Crl, a sigma factor-binding protein from Thaumasiovibrio, poses a problem of mixed chemistry. The site combines a helix bearing small and hydrophobic side chains with loops rich in charges, prolines and exposed backbone. A binder has to cover the greasy patches without burying polar groups that have no partner.

The Crl sequence: MKSPTHGRLLIKLAAIGPYLREKKSTKGHYFFDSLITCVNAKKSPESREFWGWWMVLELDNDAPLLIYGIGRYDADGQWINEIPPENALAEVHQNLEHFQVLLAKAMKEHFDMSLPEAFEARSDQQPAFLADQA

The starting 72-residue minibinder: QEESEEEEDDRAYREFYRKKYERFEKLFRELKEKLPDDDEKREKLMELARRFYRGQFNLYEAEFLIRALVEQ

Co-folded model of the target and the binder:
Amino acid sequence: MKSPTHGRLLIKLAAIGPYLREKKSTKGHYFFDSLITCVNAKKSPESREFWGWWMVLELDNDAPLLIYGIGRYDADGQWINEIPPENALAEVHQNLEHFQVLLAKAMKEHFDMSLPEAFEARSDQQPAFLADQA
Amino acid sequence: QEESEEEEDDRAYREFYRKKYERFEKLFRELKEKLPDDDEKREKLMELARRFYRGQFNLYEAEFLIRALVEQ
């Protein structure tokens, strides 16, 4: 199995869709998120918050690891561990599962890597790079 | 050419994201021209741009929110 370069991974991962956060990703540590459902659409657009998910693909280990969380981003971009209402949770989870399928396909197709079937949740923690942005 | 594979990949990555920000800036200028002459809305537009550059939105999310602001 060839060891892909950081640059090659970034390009192929970015091509999956608008999920990769390039500024929050480093070699061996790739951060994705997606904003799925507005928390309160009555707020002015610049102040809106969103229910969503984040995921980290870690490649510095003998095997790939996937870690994710579901919750919301506030208007300042801070991640809040809060379980969405039922309808929003369903939409967020469905979108996350769709992304996982796309990610697994891309990793196998471009890098001959099989991703783990299980994920670790960090529902009560922020991703490290989000915590460092302040 | 003596450029390594890693250097080529790094350059391709930077170019990919340079084009993303160029597309945003073009979008931002076009939508800003449609905004009424209103200091409050202009400041709100600037806040959306700041959130985009801080990495809070992808290009599609940024466009959606800017259009929502312009249409109010």
């Amino acid at each position: 199995m060839k060891s892909p370069t950081h640059g090659r991974l970034l390009i192929k991962l970015a091509a999956i869709g608008p999920y990769l956060r390039e500024k929050k990703s480093t070699k061996g540590h790739y951060f994705f998120d997606s904003l799925i459902t507005c928390v309160n659409a009555k707020k002015s657009p610049e102040s809106r918050e969103f229910w969503g998910w984040w995921m980290v693909l870690e490649l510095d280990n003998d095997a790939p690891l996937l870690i994710y969380g579901i919750g919301r981003y506030d208007a300042d971009g801070q991640w809040i561990n809060e379980i969405p209402p039922e309808n929003a949770l369903a939409e967020v989870h469905q979108n996350l599962e769709h992304f996982q399928v796309l990610l697994a396909k891309a990793m196998k197709e471009h890098f001959d890597m099989s991703l783990p079937e299980a994920f670790e949740a960090r529902s009560d923690q922020q991703p490290a790079f989000l915590a460092d942005q302040a | 050419q003596e450029e390594s594979e890693e250097e080529e990949d790094d350059r391709a990555y930077r170019e990919f994201y340079r084009k993303k920000y160029e597309r945003f800036e073009k979008l931002f200028r076009e939508l800003k021209e449609k905004l009424p002459d209103d200091d409050e809305k202009r400041e709100k537009l600037m806040e959306l741009a700041r959130r985009f550059y801080r990495g809070q939105f992808n290009l599609y999310e940024a466009e959606f929110l800017i259009r929502a602001l312009v249409e109010q």

Nothing here is measured in a lab: the structures are predicted, and each outcome is called from how a model rates the interface.

The binder's first helix lies along Crl's G7 to A14 and reaches its E22. The second helix meets Crl's E46 and A75, while the following loop and third helix cover Crl's P18, L35, P45 and F50. Each step mutates the working design, the best so far, and is compared with it. Residues belong to the binder unless I assign them to Crl.

Step 1 combines Y13F, E47K, R51M and E61Q, and ranks about level with the start. F13 adds packing on Crl's I11. K47 hydrogen-bonds to the backbone of Crl's E46 and A75, as R51 did, and forms a salt bridge with Crl's D76, against which M51 now packs. However, Q61 lacks the old salt bridge to Crl's R21, and Q56 loses its backbone bond to Crl's D76. Gains and losses may cancel, and the start remains the working design.

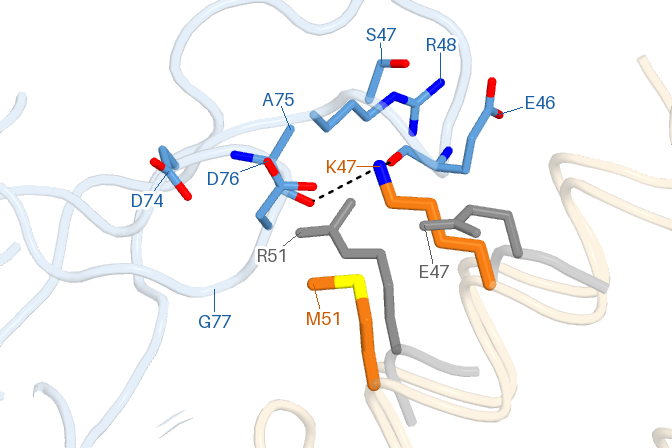
R51M and E47K near Crl's E46, A75 and D76, with old side chains in gray, new ones in orange and target residues in blue. Dashes in these pictures mark polar contacts in a single prediction; only those that persist from model to model count as bonds in the text.

Step 2, N58H with L65I and A68S, ranks far lower. N58 had packed on Crl's P18 and hydrogen-bonded to its backbone, L65 had covered Crl's P45 and F50, and A68 had touched the same P45. The variant has no reliable docked structure, so any of these changes could be responsible.

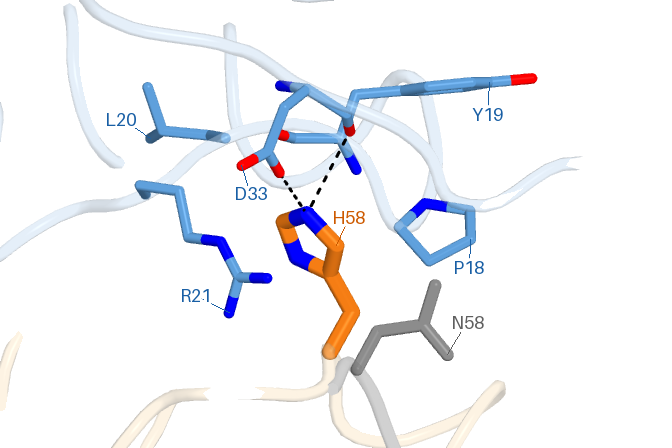
N58H beside Crl's P18 and R21.

In step 3, E47I, N58F and L69A are predicted to destabilize the complex severely. The model cannot place the binder with confidence. Phenylalanine has no side-chain donor for the backbone of Crl's P18, and alanine may fall short of Crl's P45, but neither effect is separable from replacing E47 beside Crl's E46.

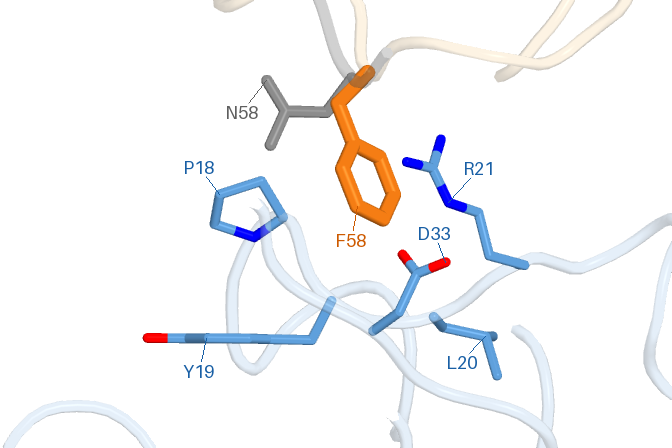
N58F near Crl's P18 and R21.

Step 4 makes only Q56K, and the design falls far down the ranking. The loop glutamine had bonded to the backbone of Crl's D76 and packed on its G77. No dependable pose remains. Since step 1 loses that bond without an overall penalty, lysine's length or charge may be the larger problem.

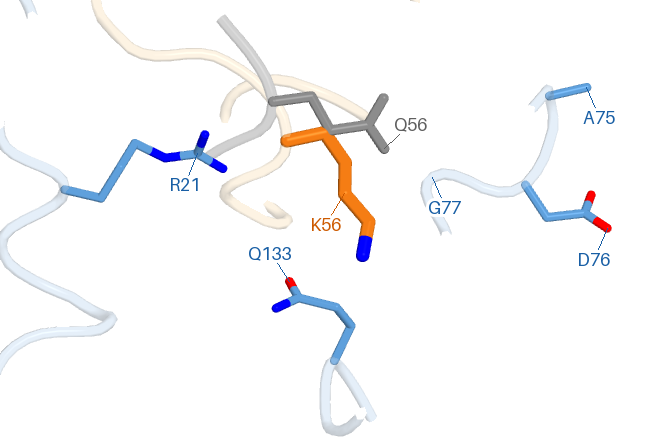
Q56K near Crl's R21, D76 and G77.

L69F, in step 5, ranks much lower too. The leucine in the third helix had rested on Crl's P45, and the variant does not dock convincingly. Both side chains are hydrophobic, so I suspect shape: a broad, rigid ring may not fit where leucine does.

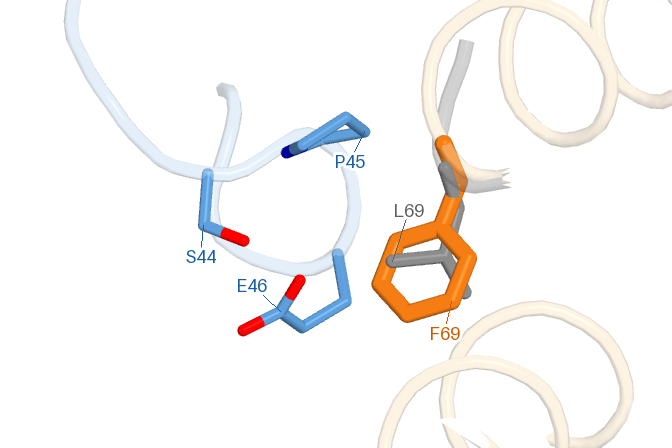
L69F beside Crl's S44, P45 and E46.

Step 6 tries F57D, which is predicted to destabilize the complex greatly. The loop phenylalanine had packed on Crl's L35, and without it the binding mode is uncertain. Aspartate plausibly both removes hydrophobic cover and puts a charge where it is costly to shed water.

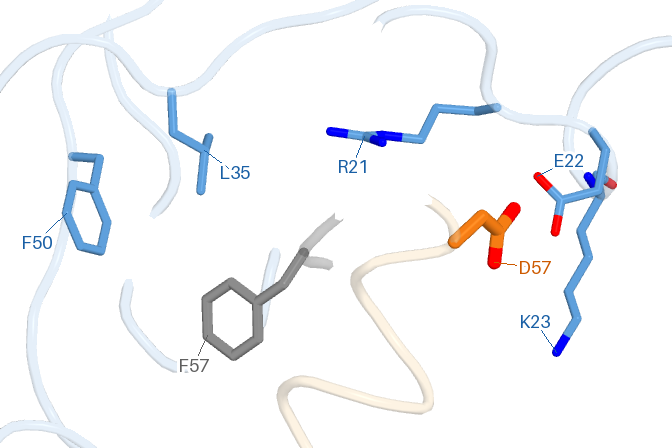
F57D near Crl's R21, L35 and F50, with the variant laid onto the earlier pose.

With E6K, L65K and L69M, step 7 ranks far below the working design. E6 had packed on Crl's T5 and paired with its K27, an attraction that lysine would reverse. K65 would also bring charge to Crl's P45 and F50, while M69 alters the neighboring leucine contact. Without a trustworthy pose, these remain suspicions.

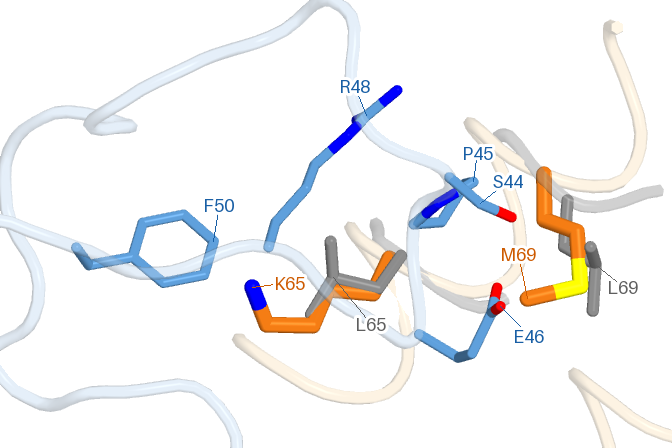
L65K and L69M near Crl's P45 and F50, with the variant laid onto the earlier pose.

Step 8 brings Y13H, F16G, Y17K and L48K, and the predicted destabilization is large. The three aromatics had covered Crl's L10, A14 and E22, and L48 had leaned on Crl's E46. No clear pose emerges. Much nonpolar surface disappears at once, and glycine may also loosen the first helix.

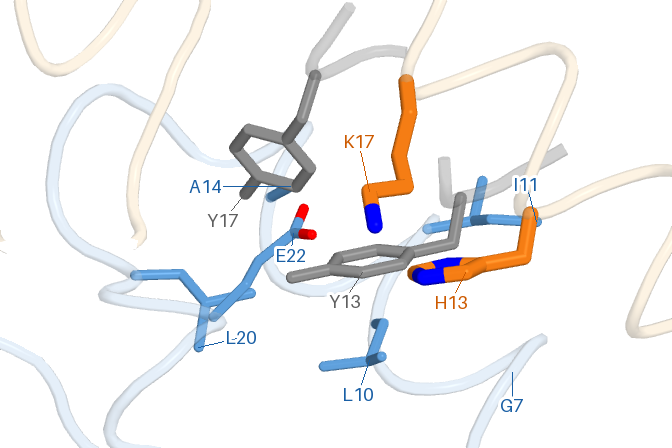
Y13H and Y17K near Crl's L10, A14 and E22.

Step 9, E47L alone, ranks higher and becomes the working design. E47 had packed against Crl's E46, whereas leucine makes no lasting contact. K44 gains a salt bridge to that same E46, although R51 loses its backbone bonds to Crl's E46 and R48. The likely benefit is removing an acid from beside another acid.

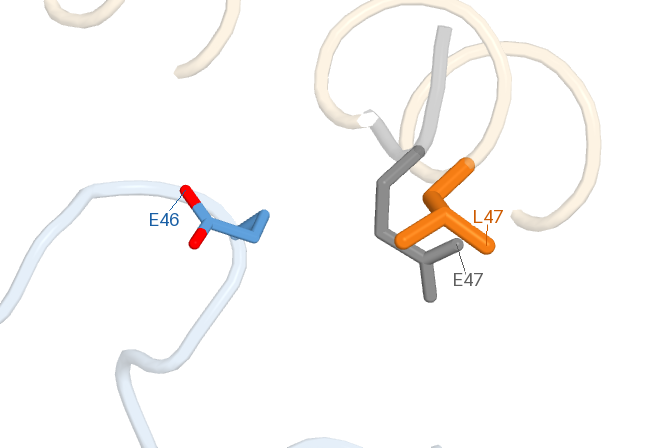
E47L next to Crl's E46.

E5R, R51Q and L65F make up step 10, which ranks far lower. E5 had paired with Crl's K2, R51 had bonded to the backbone of Crl's A75, and L65 had packed on Crl's P45 and F50. The variant's placement is unreliable, leaving charge reversal, shorter reach and added bulk all as candidates.

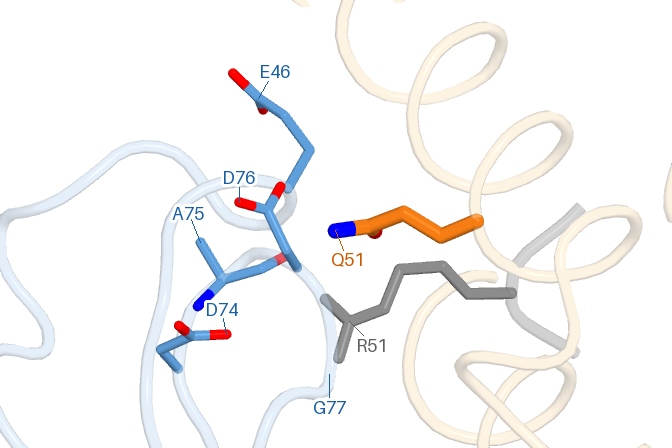
R51Q near Crl's A75 and D76, with the variant laid onto the earlier pose.

In step 11, E6Y, A12H, Y17H and F64W are predicted to destabilize the complex. Y6 packs on Crl's R8 instead of T5, and H12 loses alanine's faint touch on Crl's I11. H17 hydrogen-bonds to Crl's E22, where tyrosine had packed, and W64 reaches Crl's F50. Meanwhile D9 loses its hold on Crl's T5 and R8, and Y13 leaves Crl's L10 for A14. The new contacts apparently do not repay this disturbance along the first helix.

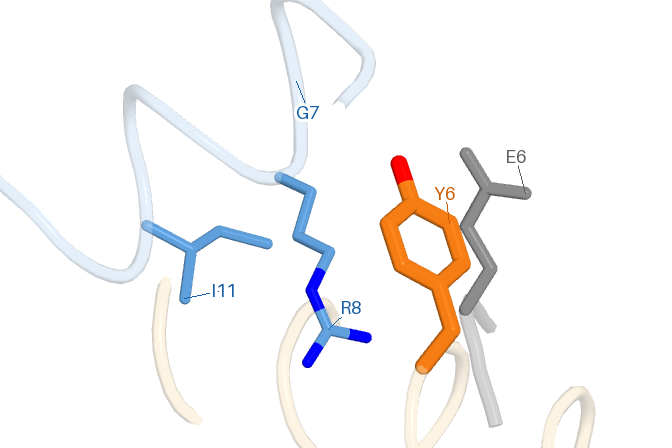
E6Y near Crl's G7, R8 and I11, with the old binder laid onto the new pose.

Step 12 introduces Y13E, F16L and F57M and ranks much lower. The lost rings had packed on Crl's L10 and I11, A14, and L35, respectively. No credible pose is left. Glutamate looks a poor match for two hydrophobic side chains, though the other mutations may contribute.

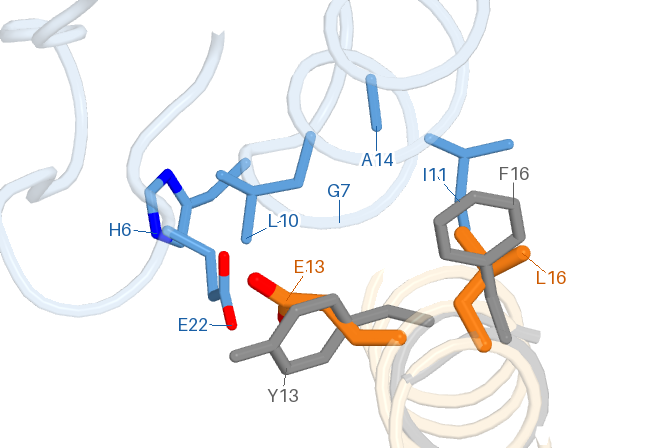
Y13E and F16L near Crl's L10, I11 and A14, with the variant laid onto the earlier pose.

Q72Y, in step 13, leaves the ranking essentially unchanged. The terminal glutamine had only grazed Crl's S44 and P45. Tyrosine packs on Crl's K43, S44 and P45 and bonds to the backbone of its K42 and S44. These extra contacts bring no evident benefit, so the mutation is not kept.

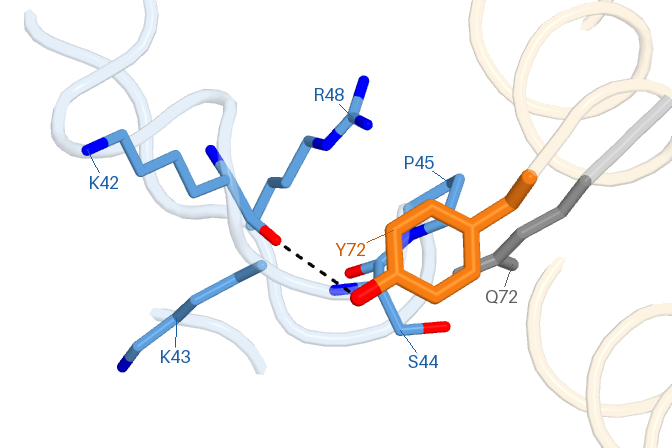
Q72Y against Crl's K42 to P45.

Step 14 combines Y13F, Y17V and E61D, which are predicted to stabilize the complex. F13 keeps Crl's L10 and I11 and adds its E22, on which the smaller V17 still packs. The shorter D61 gives up the salt bridge to Crl's R21 and the backbone bond to its L35. Better fit along the first helix may outweigh those losses, but no mutation is isolated. All three enter the working design.

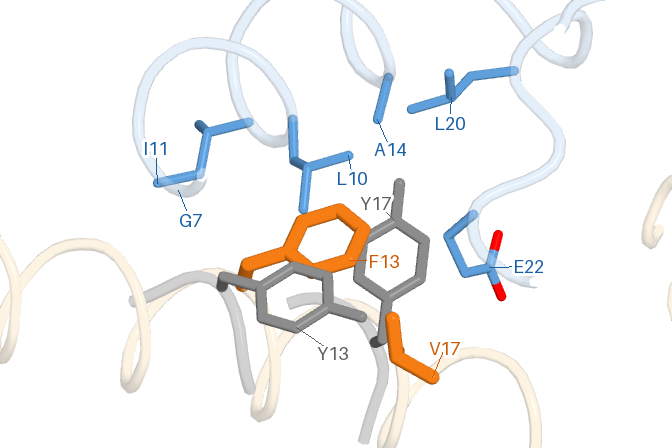
Y13F and Y17V near Crl's L10, I11 and E22.

M46R, step 15, ranks lower. Neither side chain at this second-helix position makes steady contact with Crl, so the contacts do not explain the result.

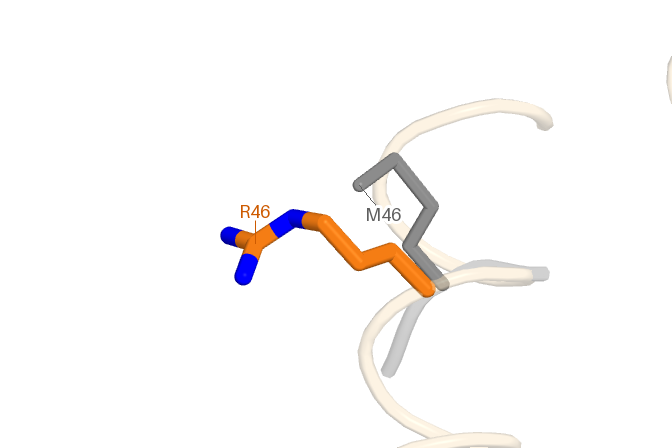
M46R, with no target residue close enough to draw.

With Y21K, L47K, R51M and R54A, step 16 ranks higher. Unlike leucine, K47 packs on Crl's E46 and bonds to the backbone there and at Crl's A75. M51 trades arginine's bond to that A75 for packing on Crl's D76, and Q56 regains its backbone bond to the same D76. K21 drops a marginal contact with Crl's E22 and K23, while position 54 still only brushes that K23. Lysine plausibly suits this acidic corner, though the K47 and M51 pair brings no net gain in step 1's combination. All four are carried forward.

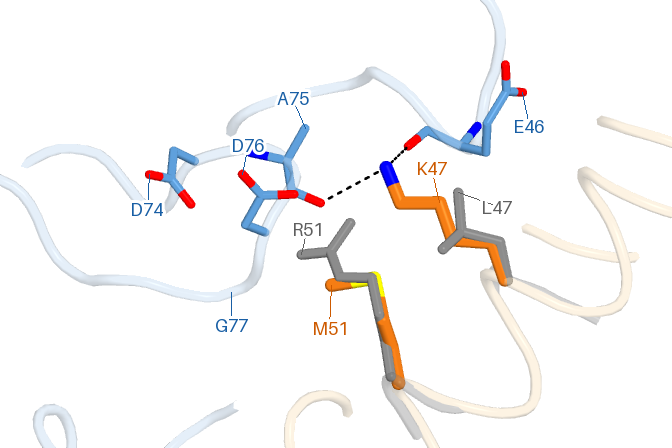
R51M and L47K near Crl's E46, A75 and D76.

Step 17, D10M with A12E and L35I, is predicted to stabilize the complex further. D10 had hardly reached Crl's G7, but methionine packs on both it and Crl's L10. E12 turns a faint touch on Crl's I11 into packing and forms a salt bridge with Crl's R8. The binder's loop position 35 stays out of contact. Added nonpolar cover and a matched charge probably help, and the set joins the working design.

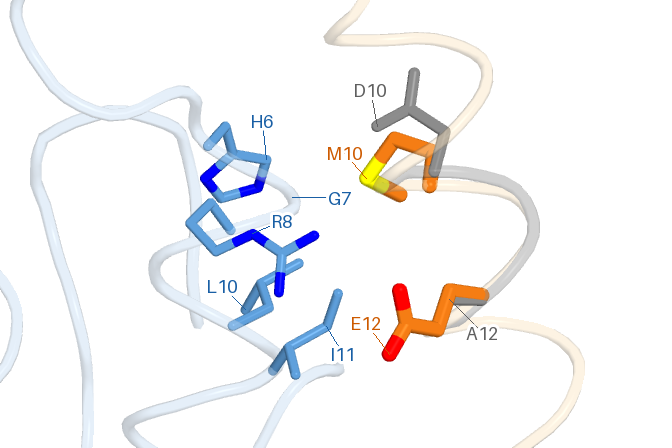
D10M and A12E beside Crl's G7, R8, L10 and I11.

Step 18 tries N58E, L69W and Q72L and ranks far lower. Glutamate cannot donate asparagine's hydrogen bond to Crl's P18, tryptophan may crowd Crl's P45, and leucine cannot keep the bond Q72 now makes to Crl's S44. With no firm pose, these are only inferences.

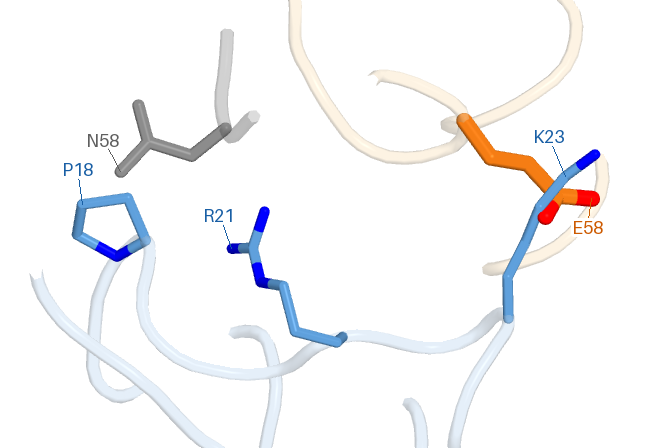
N58E near Crl's P18, R21 and K23, with the variant laid onto the earlier pose.

In step 19, E12W, N58Y and A68W are predicted to destabilize the complex sharply. The model finds no settled arrangement. Large rings replace the partner of Crl's R8 and the compact residues on Crl's P18 and P45, so crowding and lost polar bonds are both plausible causes.

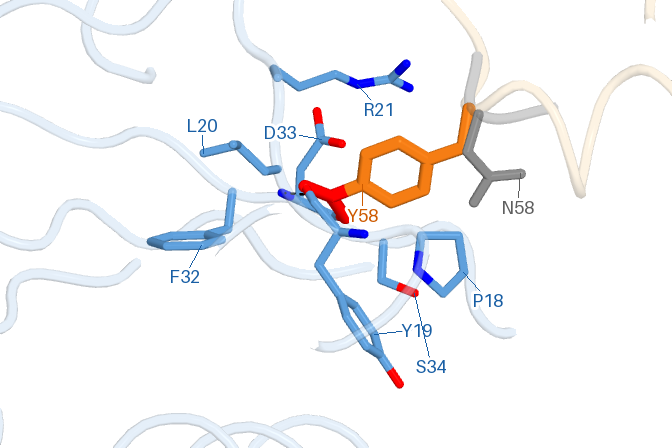
N58Y near Crl's P18, R21 and D33.

The best design overall is the one from step 17, which ranks far higher than the start and has a confidently predicted interface: QEESEEEEDMREFREFVRKKKERFEKLFRELKEKIPDDDEKREKLMKLARMFYAGQFNLYDAEFLIRALVEQ

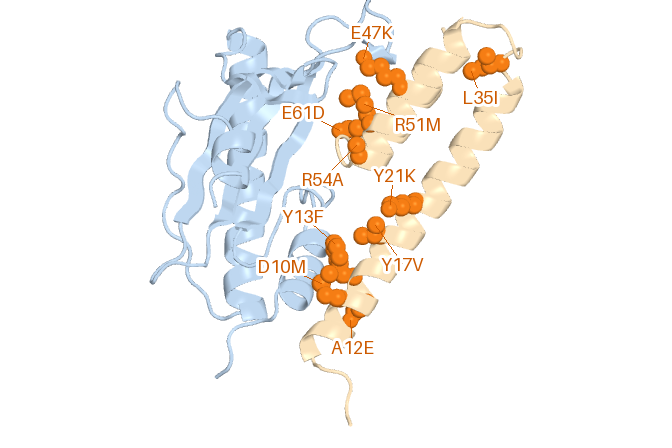
The final complex, with Crl in pale blue, the binder in pale orange and side chains that differ from the start as orange spheres.

For this target, the predictions favor preserving the loop and third helix contacts: Q56 by Crl's D76, F57 on its L35, N58 on its P18, and L65, A68 and L69 around its P45. Single mutations argue against lysine at 56, aspartate at 57 and phenylalanine at 69. Every variant that changes 58, 65 or 68 also ranks far lower, but always alongside other mutations.

Along the first helix, the predictions favor nonpolar M10, F13, F16 and V17, with E12 facing Crl's R8 and K20 facing its E22. Near Crl's E46 they favor avoiding an acid at 47, and the best design puts lysine there with methionine at 51. They discourage charges on the hydrophobic patches and bulky rings against the prolines, and extra contacts at the C-terminus earn nothing by themselves.